# A nanobody against a Bacteroidota sorting domain

The target is a secretion system C-terminal sorting domain-containing protein from an unclassified member of the Bacteroidota, and the chain used here may be just one domain of it.

Target sequence: MKYKGNILVRQKLIALDVFPNPATTQVSFVLPEHQANTGHQALLRIFDLSGKQMAQIQVRDGKAVWNCGTIKPGLYVYSTALNGQKITGKIVVKQ

Starting nanobody: QVQLVETGGGSVQAGDSLTLSCAASERLLDFNAIGWYRQVPGKEREPVAALWNRNGDTNYADSVEGRFTISRDNAKNTMYLRMSSLKPEDTAVYYCAAERIDDSLDMNVYWGQGTQVTVSS

The site combines strands and loops. The target's strands present nonpolar Phe47, Leu75 and Val77, polar Ser79 and Thr88, and basic Arg45, Lys86 and Lys90, while a loop adds Leu49, Ser50 and Gly51. The starting nanobody meets this surface with CDR2, CDR3 and several framework residues. Numbering runs sequentially along each chain and follows no antibody scheme.

All structures and effects described here are computed predictions, untested by experiment. Each variant is made from the working design, the best one up to that point.

## 1. Trp52Tyr/Leu105Thr/Asp106Tyr

Against the starting design, Trp52Tyr/Leu105Thr/Asp106Tyr is predicted to lose on binding. Beforehand, Trp52 in CDR2 lies against target Val77, Gly89 and Lys90. In CDR3, Leu105 rests on target Thr80, Ala81 and Lys86, and Asp106 forms a salt bridge with target Arg45. The variant cannot be placed reliably on the target, so its contacts are unknown, and no single replacement can be blamed. The starting design is kept.

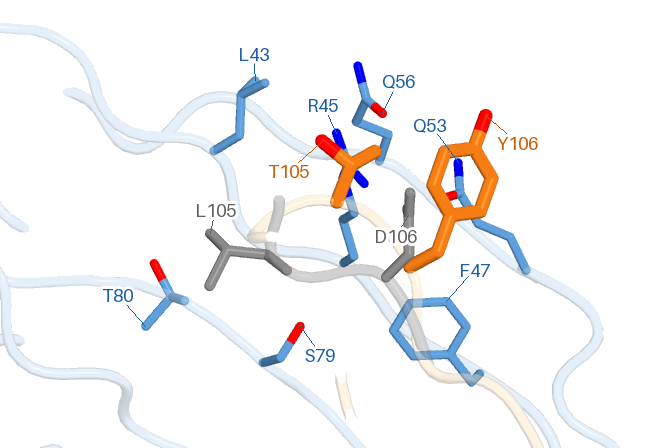
Leu105Thr and Asp106Tyr are overlaid on the earlier pose near target Arg45, Phe47 and Ser79, with old side chains gray, new ones orange and target residues blue. In every panel, a dashed line is a polar contact in that particular model; the description keeps to bonds found in a majority of the models.

## 2. Ala33Ile

Following Ala33Ile, predicted affinity for the target increases. Alanine at this CDR1 position makes no lasting contact, whereas isoleucine reaches target Val77. The larger side chain probably covers nonpolar surface that a methyl group leaves open. The gain comes despite the loss of a salt bridge between framework Glu44 and target Lys72, and Ile33 enters the working design.

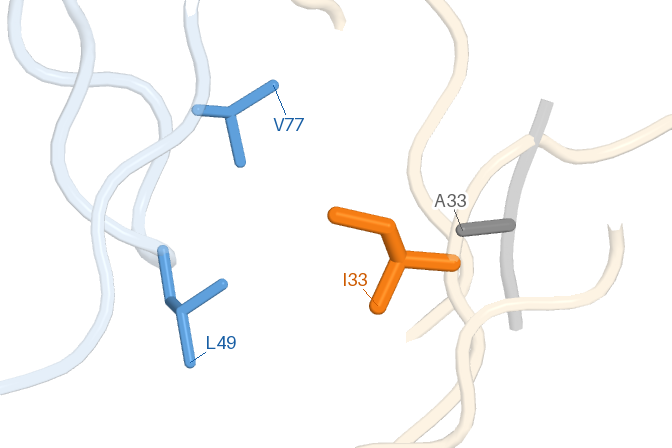
Ala33Ile is shown with target Leu49 and Val77.

## 3. Asp106Tyr

Under Asp106Tyr, the computed affinity moves upward. The salt bridge to target Arg45 gives way to a hydrogen bond, and the tyrosine also lies against that arginine and target Phe47. An aromatic ring with a polar tip appears to suit this pair better than a charge alone. Tyr106 is retained, and its success suggests that the loss in variant 1 involves the other replacements.

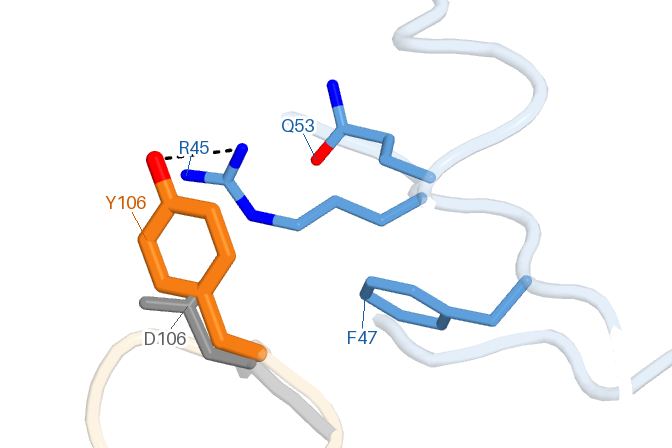
Asp106Tyr is shown with target Arg45, Phe47 and Gln53.

## 4. Asn32Gln/Ile33Leu/Leu105Ile

When Asn32Gln/Ile33Leu/Leu105Ile is introduced, predicted binding is greatly weakened. In the working design, Asn32 only grazes target Thr88, and Ile33 lightly brushes target Leu49 and Val77. Leu105 is more deeply engaged, contacting target Ser79, Thr80, Ala81 and Lys86. Although each replacement is chemically conservative, together they leave no dependable model of the complex, and all are discarded.

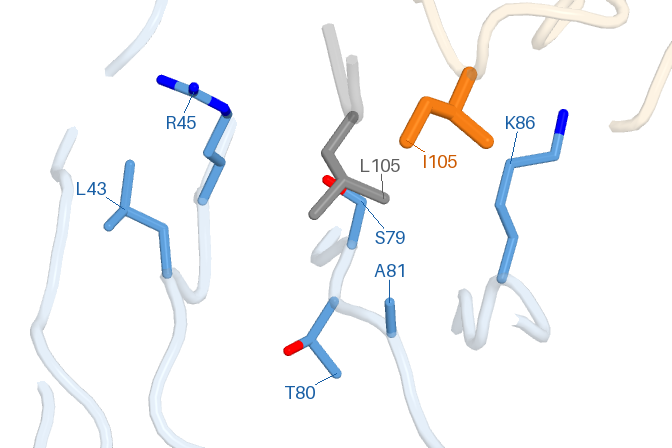
Leu105Ile is overlaid on the earlier pose near target Ser79, Thr80, Ala81 and Lys86.

## 5. Arg54Lys/Ser104Asp/Val109Ile

Against the working design, Arg54Lys/Ser104Asp/Val109Ile is expected to lose heavily on binding. Before the change, Arg54 hydrogen-bonds to the backbone of target Thr88, Ser104 has a backbone hydrogen bond with target Arg45, and Val109 touches target Ser50. No trustworthy arrangement emerges for the variant, so the cause remains unresolved. None of the replacements is kept.

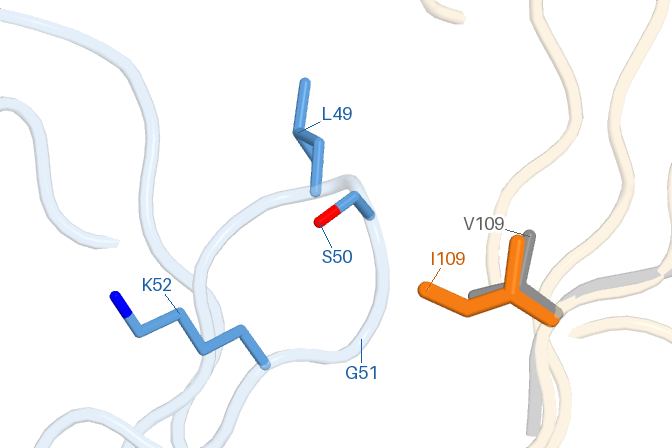
Val109Ile is overlaid on the earlier pose near target Leu49, Ser50, Gly51 and Lys52.

## 6. Leu105Ile

Following Leu105Ile alone, modelled affinity decreases sharply. Leucine combines its side-chain packing with a backbone hydrogen bond to target Ser79. Isoleucine has the same volume but branches closer to the main chain, which could disturb both, although the variant's structure is too uncertain to confirm this. The replacement would be enough to account for the loss in variant 4, and Leu105 stays.

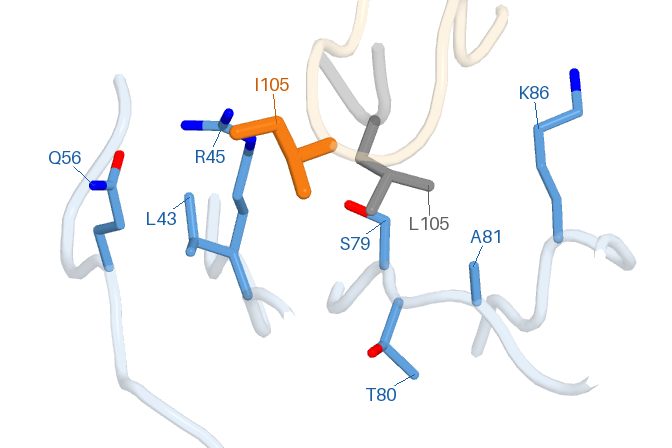
Leu105Ile is overlaid on the earlier pose among target Leu43, Arg45, Ser79, Ala81 and Lys86.

## 7. Glu99Leu

Under Glu99Leu, predicted affinity rises. Glutamate at this CDR3 position scarcely reaches target Leu49, while leucine settles against it. The likely benefit is that a carboxylate, which is costly to shield from water, gives way to a hydrocarbon beside a nonpolar partner. Binder Val109 loses its contact with target Ser50, but the balance is favorable and Leu99 is carried forward.

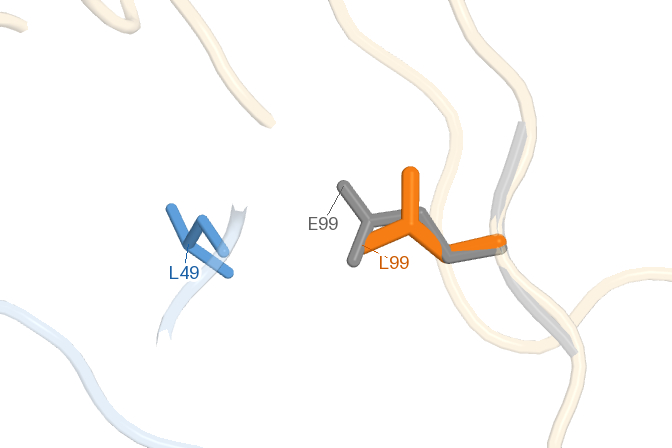
Glu99Leu is shown with target Leu49.

## 8. Leu99Phe

When Leu99Phe is introduced, computed binding is weakened. Phenylalanine still contacts target Leu49, but the binder's framework Pro47 no longer does. The rigid ring may be too bulky to share that side chain with its other partners, so more hydrophobic surface does not necessarily help. The working design keeps Leu99.

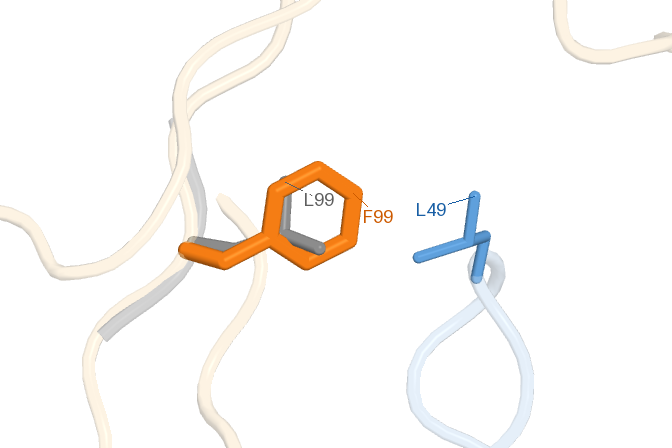
Leu99Phe is shown with target Leu49.

## 9. Met107Val

Against the working design, Met107Val is predicted to lose on binding. Methionine in CDR3 spans target Phe47, Leu49 and Val77, and valine trades the Leu49 contact for one with target Gly51. Binder Ile101 also parts from target Phe47. The shorter side chain probably fills this nonpolar patch less completely. A new hydrogen bond from Arg54 to target Thr88 and renewed contact between Val109 and target Ser50 do not compensate, so the variant is dropped.

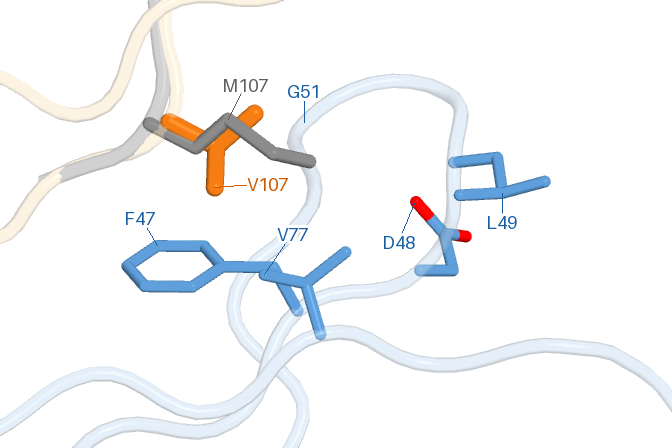
Met107Val is shown with target Phe47, Leu49, Gly51 and Val77.

## 10. Ile101Val

Following Ile101Val, predicted affinity is maintained. Valine gives up target Phe47 but preserves this CDR3 position's packing against target Ser79 and Thr88 and its backbone hydrogen bond to target Lys86. Isoleucine's extra carbon therefore seems to contribute little. With no clear gain, Ile101 remains.

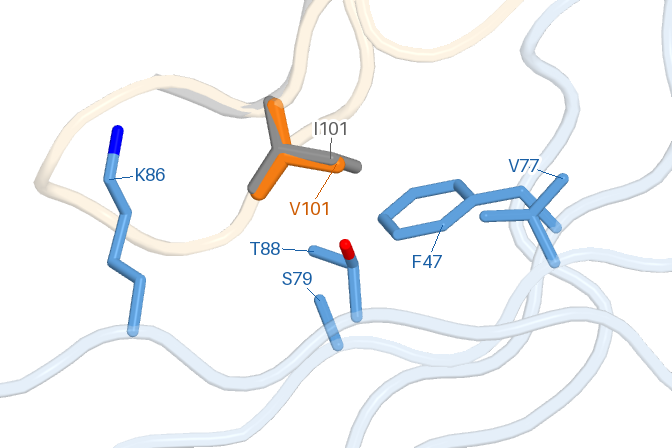
Ile101Val is shown with target Phe47, Ser79, Lys86 and Thr88.

## 11. Phe31Tyr/Ile101Val/Asp103Glu

Under Phe31Tyr/Ile101Val/Asp103Glu, modelled affinity hardly moves. Neither ring at CDR1 position 31 engages the target consistently, and Val101 again loses only target Phe47. Glu103 preserves aspartate's salt bridge with target Lys86, suggesting that the flexible lysine accepts an acid of either length. Val109 regains target Ser50 without evident net benefit, and the working design is unchanged.

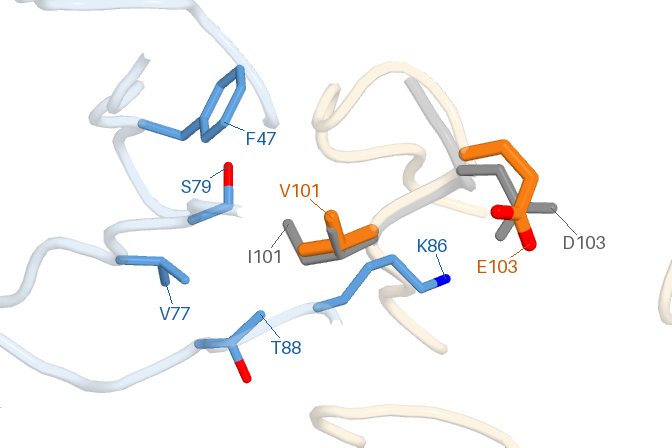
Ile101Val and Asp103Glu are shown with target Phe47, Ser79, Lys86 and Thr88.

## 12. Ser104Gly

When Ser104Gly is introduced, predicted binding is left essentially unchanged. The backbone hydrogen bond to target Arg45 survives removal of the side chain, which presumably explains why the serine is dispensable. The variant is not adopted.

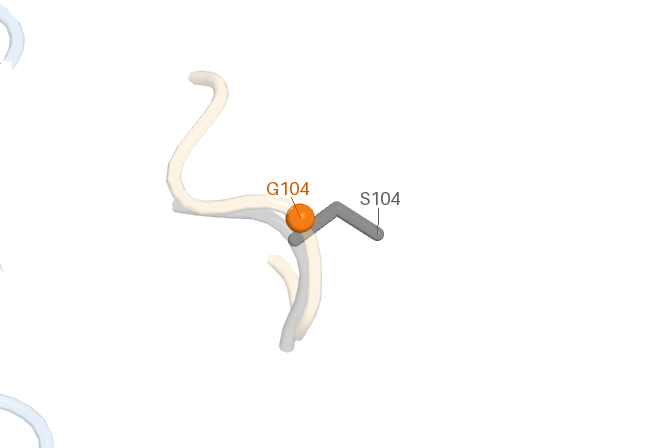
Ser104Gly is shown with no target residue near enough to be drawn.

## 13. Asp103Glu/Ser104Gly/Met107Leu

Against the working design, Asp103Glu/Ser104Gly/Met107Leu is expected to win on binding. Glu103 keeps the salt bridge to target Lys86, and Gly104 the backbone bond to target Arg45. Leu107 holds target Phe47 and Val77 while exchanging target Leu49 for Gly51. Elsewhere, Leu105 gains target Arg45, Val109 recovers target Ser50, and Ile101 loses target Phe47.

Because the first two replacements appear in earlier neutral variants, Leu107 is a plausible contributor, but no variant isolates it. It also has the same partners as the unfavorable Val107, so these alone do not explain the gain. All three replacements join the working design.

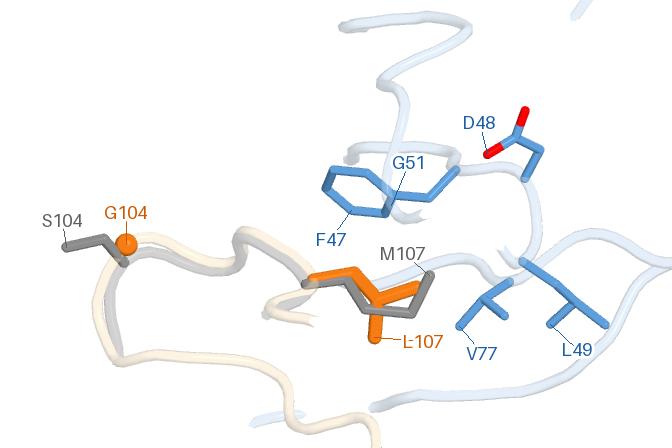
Met107Leu and Ser104Gly are shown with target Phe47, Leu49, Gly51 and Val77.

## 14. Ile101Val

Following Ile101Val in this new background, computed affinity holds about level. Both side chains contact target Ser79 and Thr88, and the backbone bond to target Lys86 persists. Either branched residue apparently serves, and Ile101 is kept.

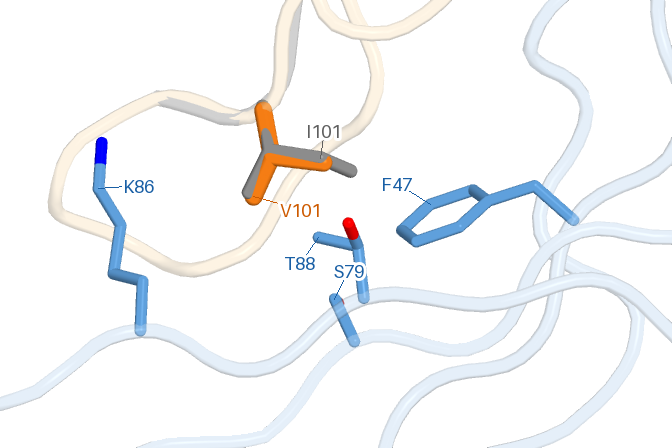
Ile101Val is shown with target Phe47, Ser79, Lys86 and Thr88.

## 15. Asn32Glu/Tyr106Phe/Leu107Thr

Under Asn32Glu/Tyr106Phe/Leu107Thr, predicted affinity moves steeply downward. Where Asn32 only skims target Thr88, Glu32 hydrogen-bonds to it and forms a salt bridge with target Lys86. Phe106 still leans on target Arg45 but loses both the hydrogen bond to it and the contact with target Phe47. Thr107 touches target Phe47 and hydrogen-bonds to the backbone of target Gly51, but leaves target Val77. Binder Pro47 and Leu105 also lose target Leu49 and Arg45, respectively.

The new polar bonds seem unable to repay what is lost, much of it nonpolar packing, though each replacement's share is unknown. The variant is set aside.

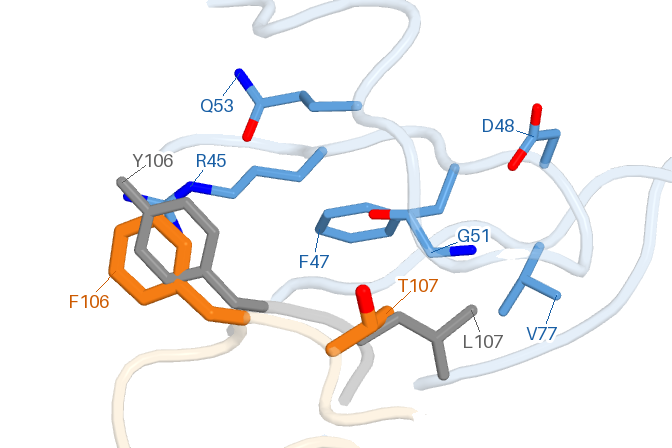
Leu107Thr and Tyr106Phe are shown with target Arg45, Phe47, Gly51 and Val77.

## 16. Phe31Tyr

When Phe31Tyr is introduced alone, modelled binding is essentially unaffected. Neither residue makes a persistent contact, so the added hydroxyl apparently finds no partner on the target. Phe31 stays.

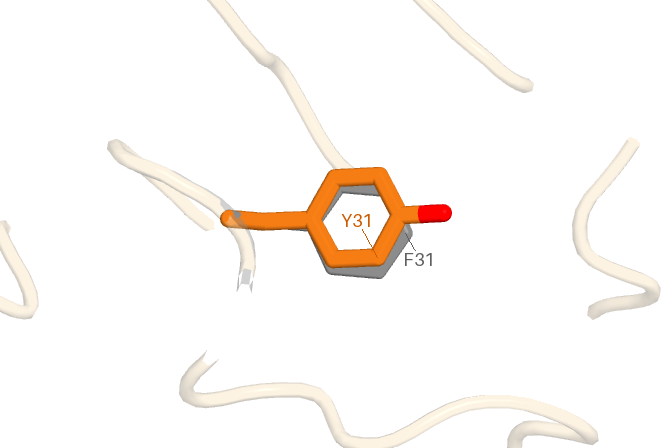
Phe31Tyr is shown with no target residue within drawing distance.

## 17. Arg54Ser

Against the working design, Arg54Ser is predicted to tie on binding. Serine gives up arginine's hydrogen bond to the backbone of target Thr88 and makes no stable contact in its place. That bond seems to be worth little, perhaps because water can replace it. Arg54 is retained.

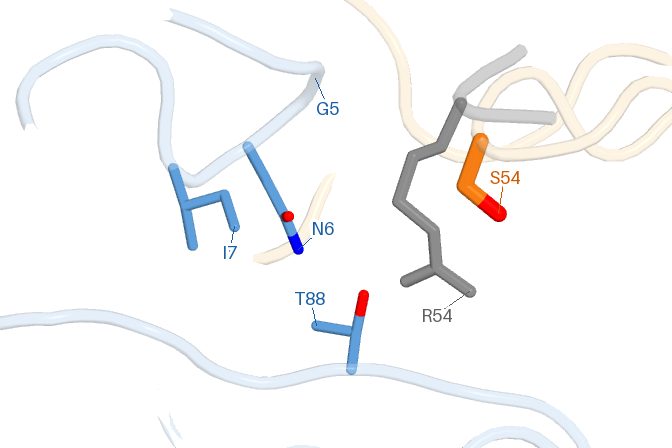
Arg54Ser is shown with target Gly5, Asn6, Ile7 and Thr88.

## The resulting design

The best design overall is variant 13, which carries Ala33Ile/Glu99Leu/Asp103Glu/Ser104Gly/Asp106Tyr/Met107Leu. It is predicted to bind far better than the starting nanobody, and its interface is modelled with confidence.

Final sequence: QVQLVETGGGSVQAGDSLTLSCAASERLLDFNIIGWYRQVPGKEREPVAALWNRNGDTNYADSVEGRFTISRDNAKNTMYLRMSSLKPEDTAVYYCAALRIDEGLYLNVYWGQGTQVTVSS

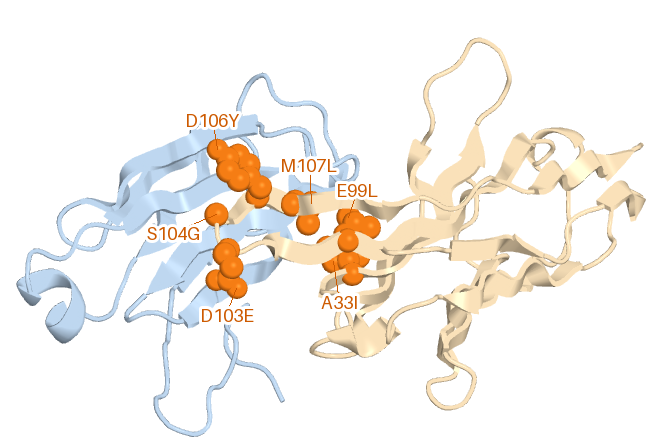
The whole final complex is shown with the target pale blue, the binder pale orange and the side chains that differ from the start as orange spheres.

## What the target wants from a binder

The predictions favor well-fitted aliphatic side chains over the target's nonpolar patch: Ile33 on target Val77, Leu99 on target Leu49, and Leu107 across target Phe47 and Val77. They also favor tyrosine at binder position 106, which offers target Arg45 both a ring and a hydrogen bond, and leucine at 105, along the target strand from Ser79 to Ala81.

Around this core, an acid of either length at binder position 103 pairs with target Lys86. Binder Trp52, Asp57 and Asn59 engage target Lys90, and framework Tyr37 and Pro47 meet target Leu49, though none of these five is varied alone. Binder positions 31, 54, 101 and 104 tolerate tyrosine, serine, valine and glycine, respectively.

The predictions disfavor isoleucine at 105 strongly, and also glutamate or phenylalanine at 99 and valine at 107. Less directly, they argue against giving up packing on target Phe47 and Val77 in exchange for additional polar bonds.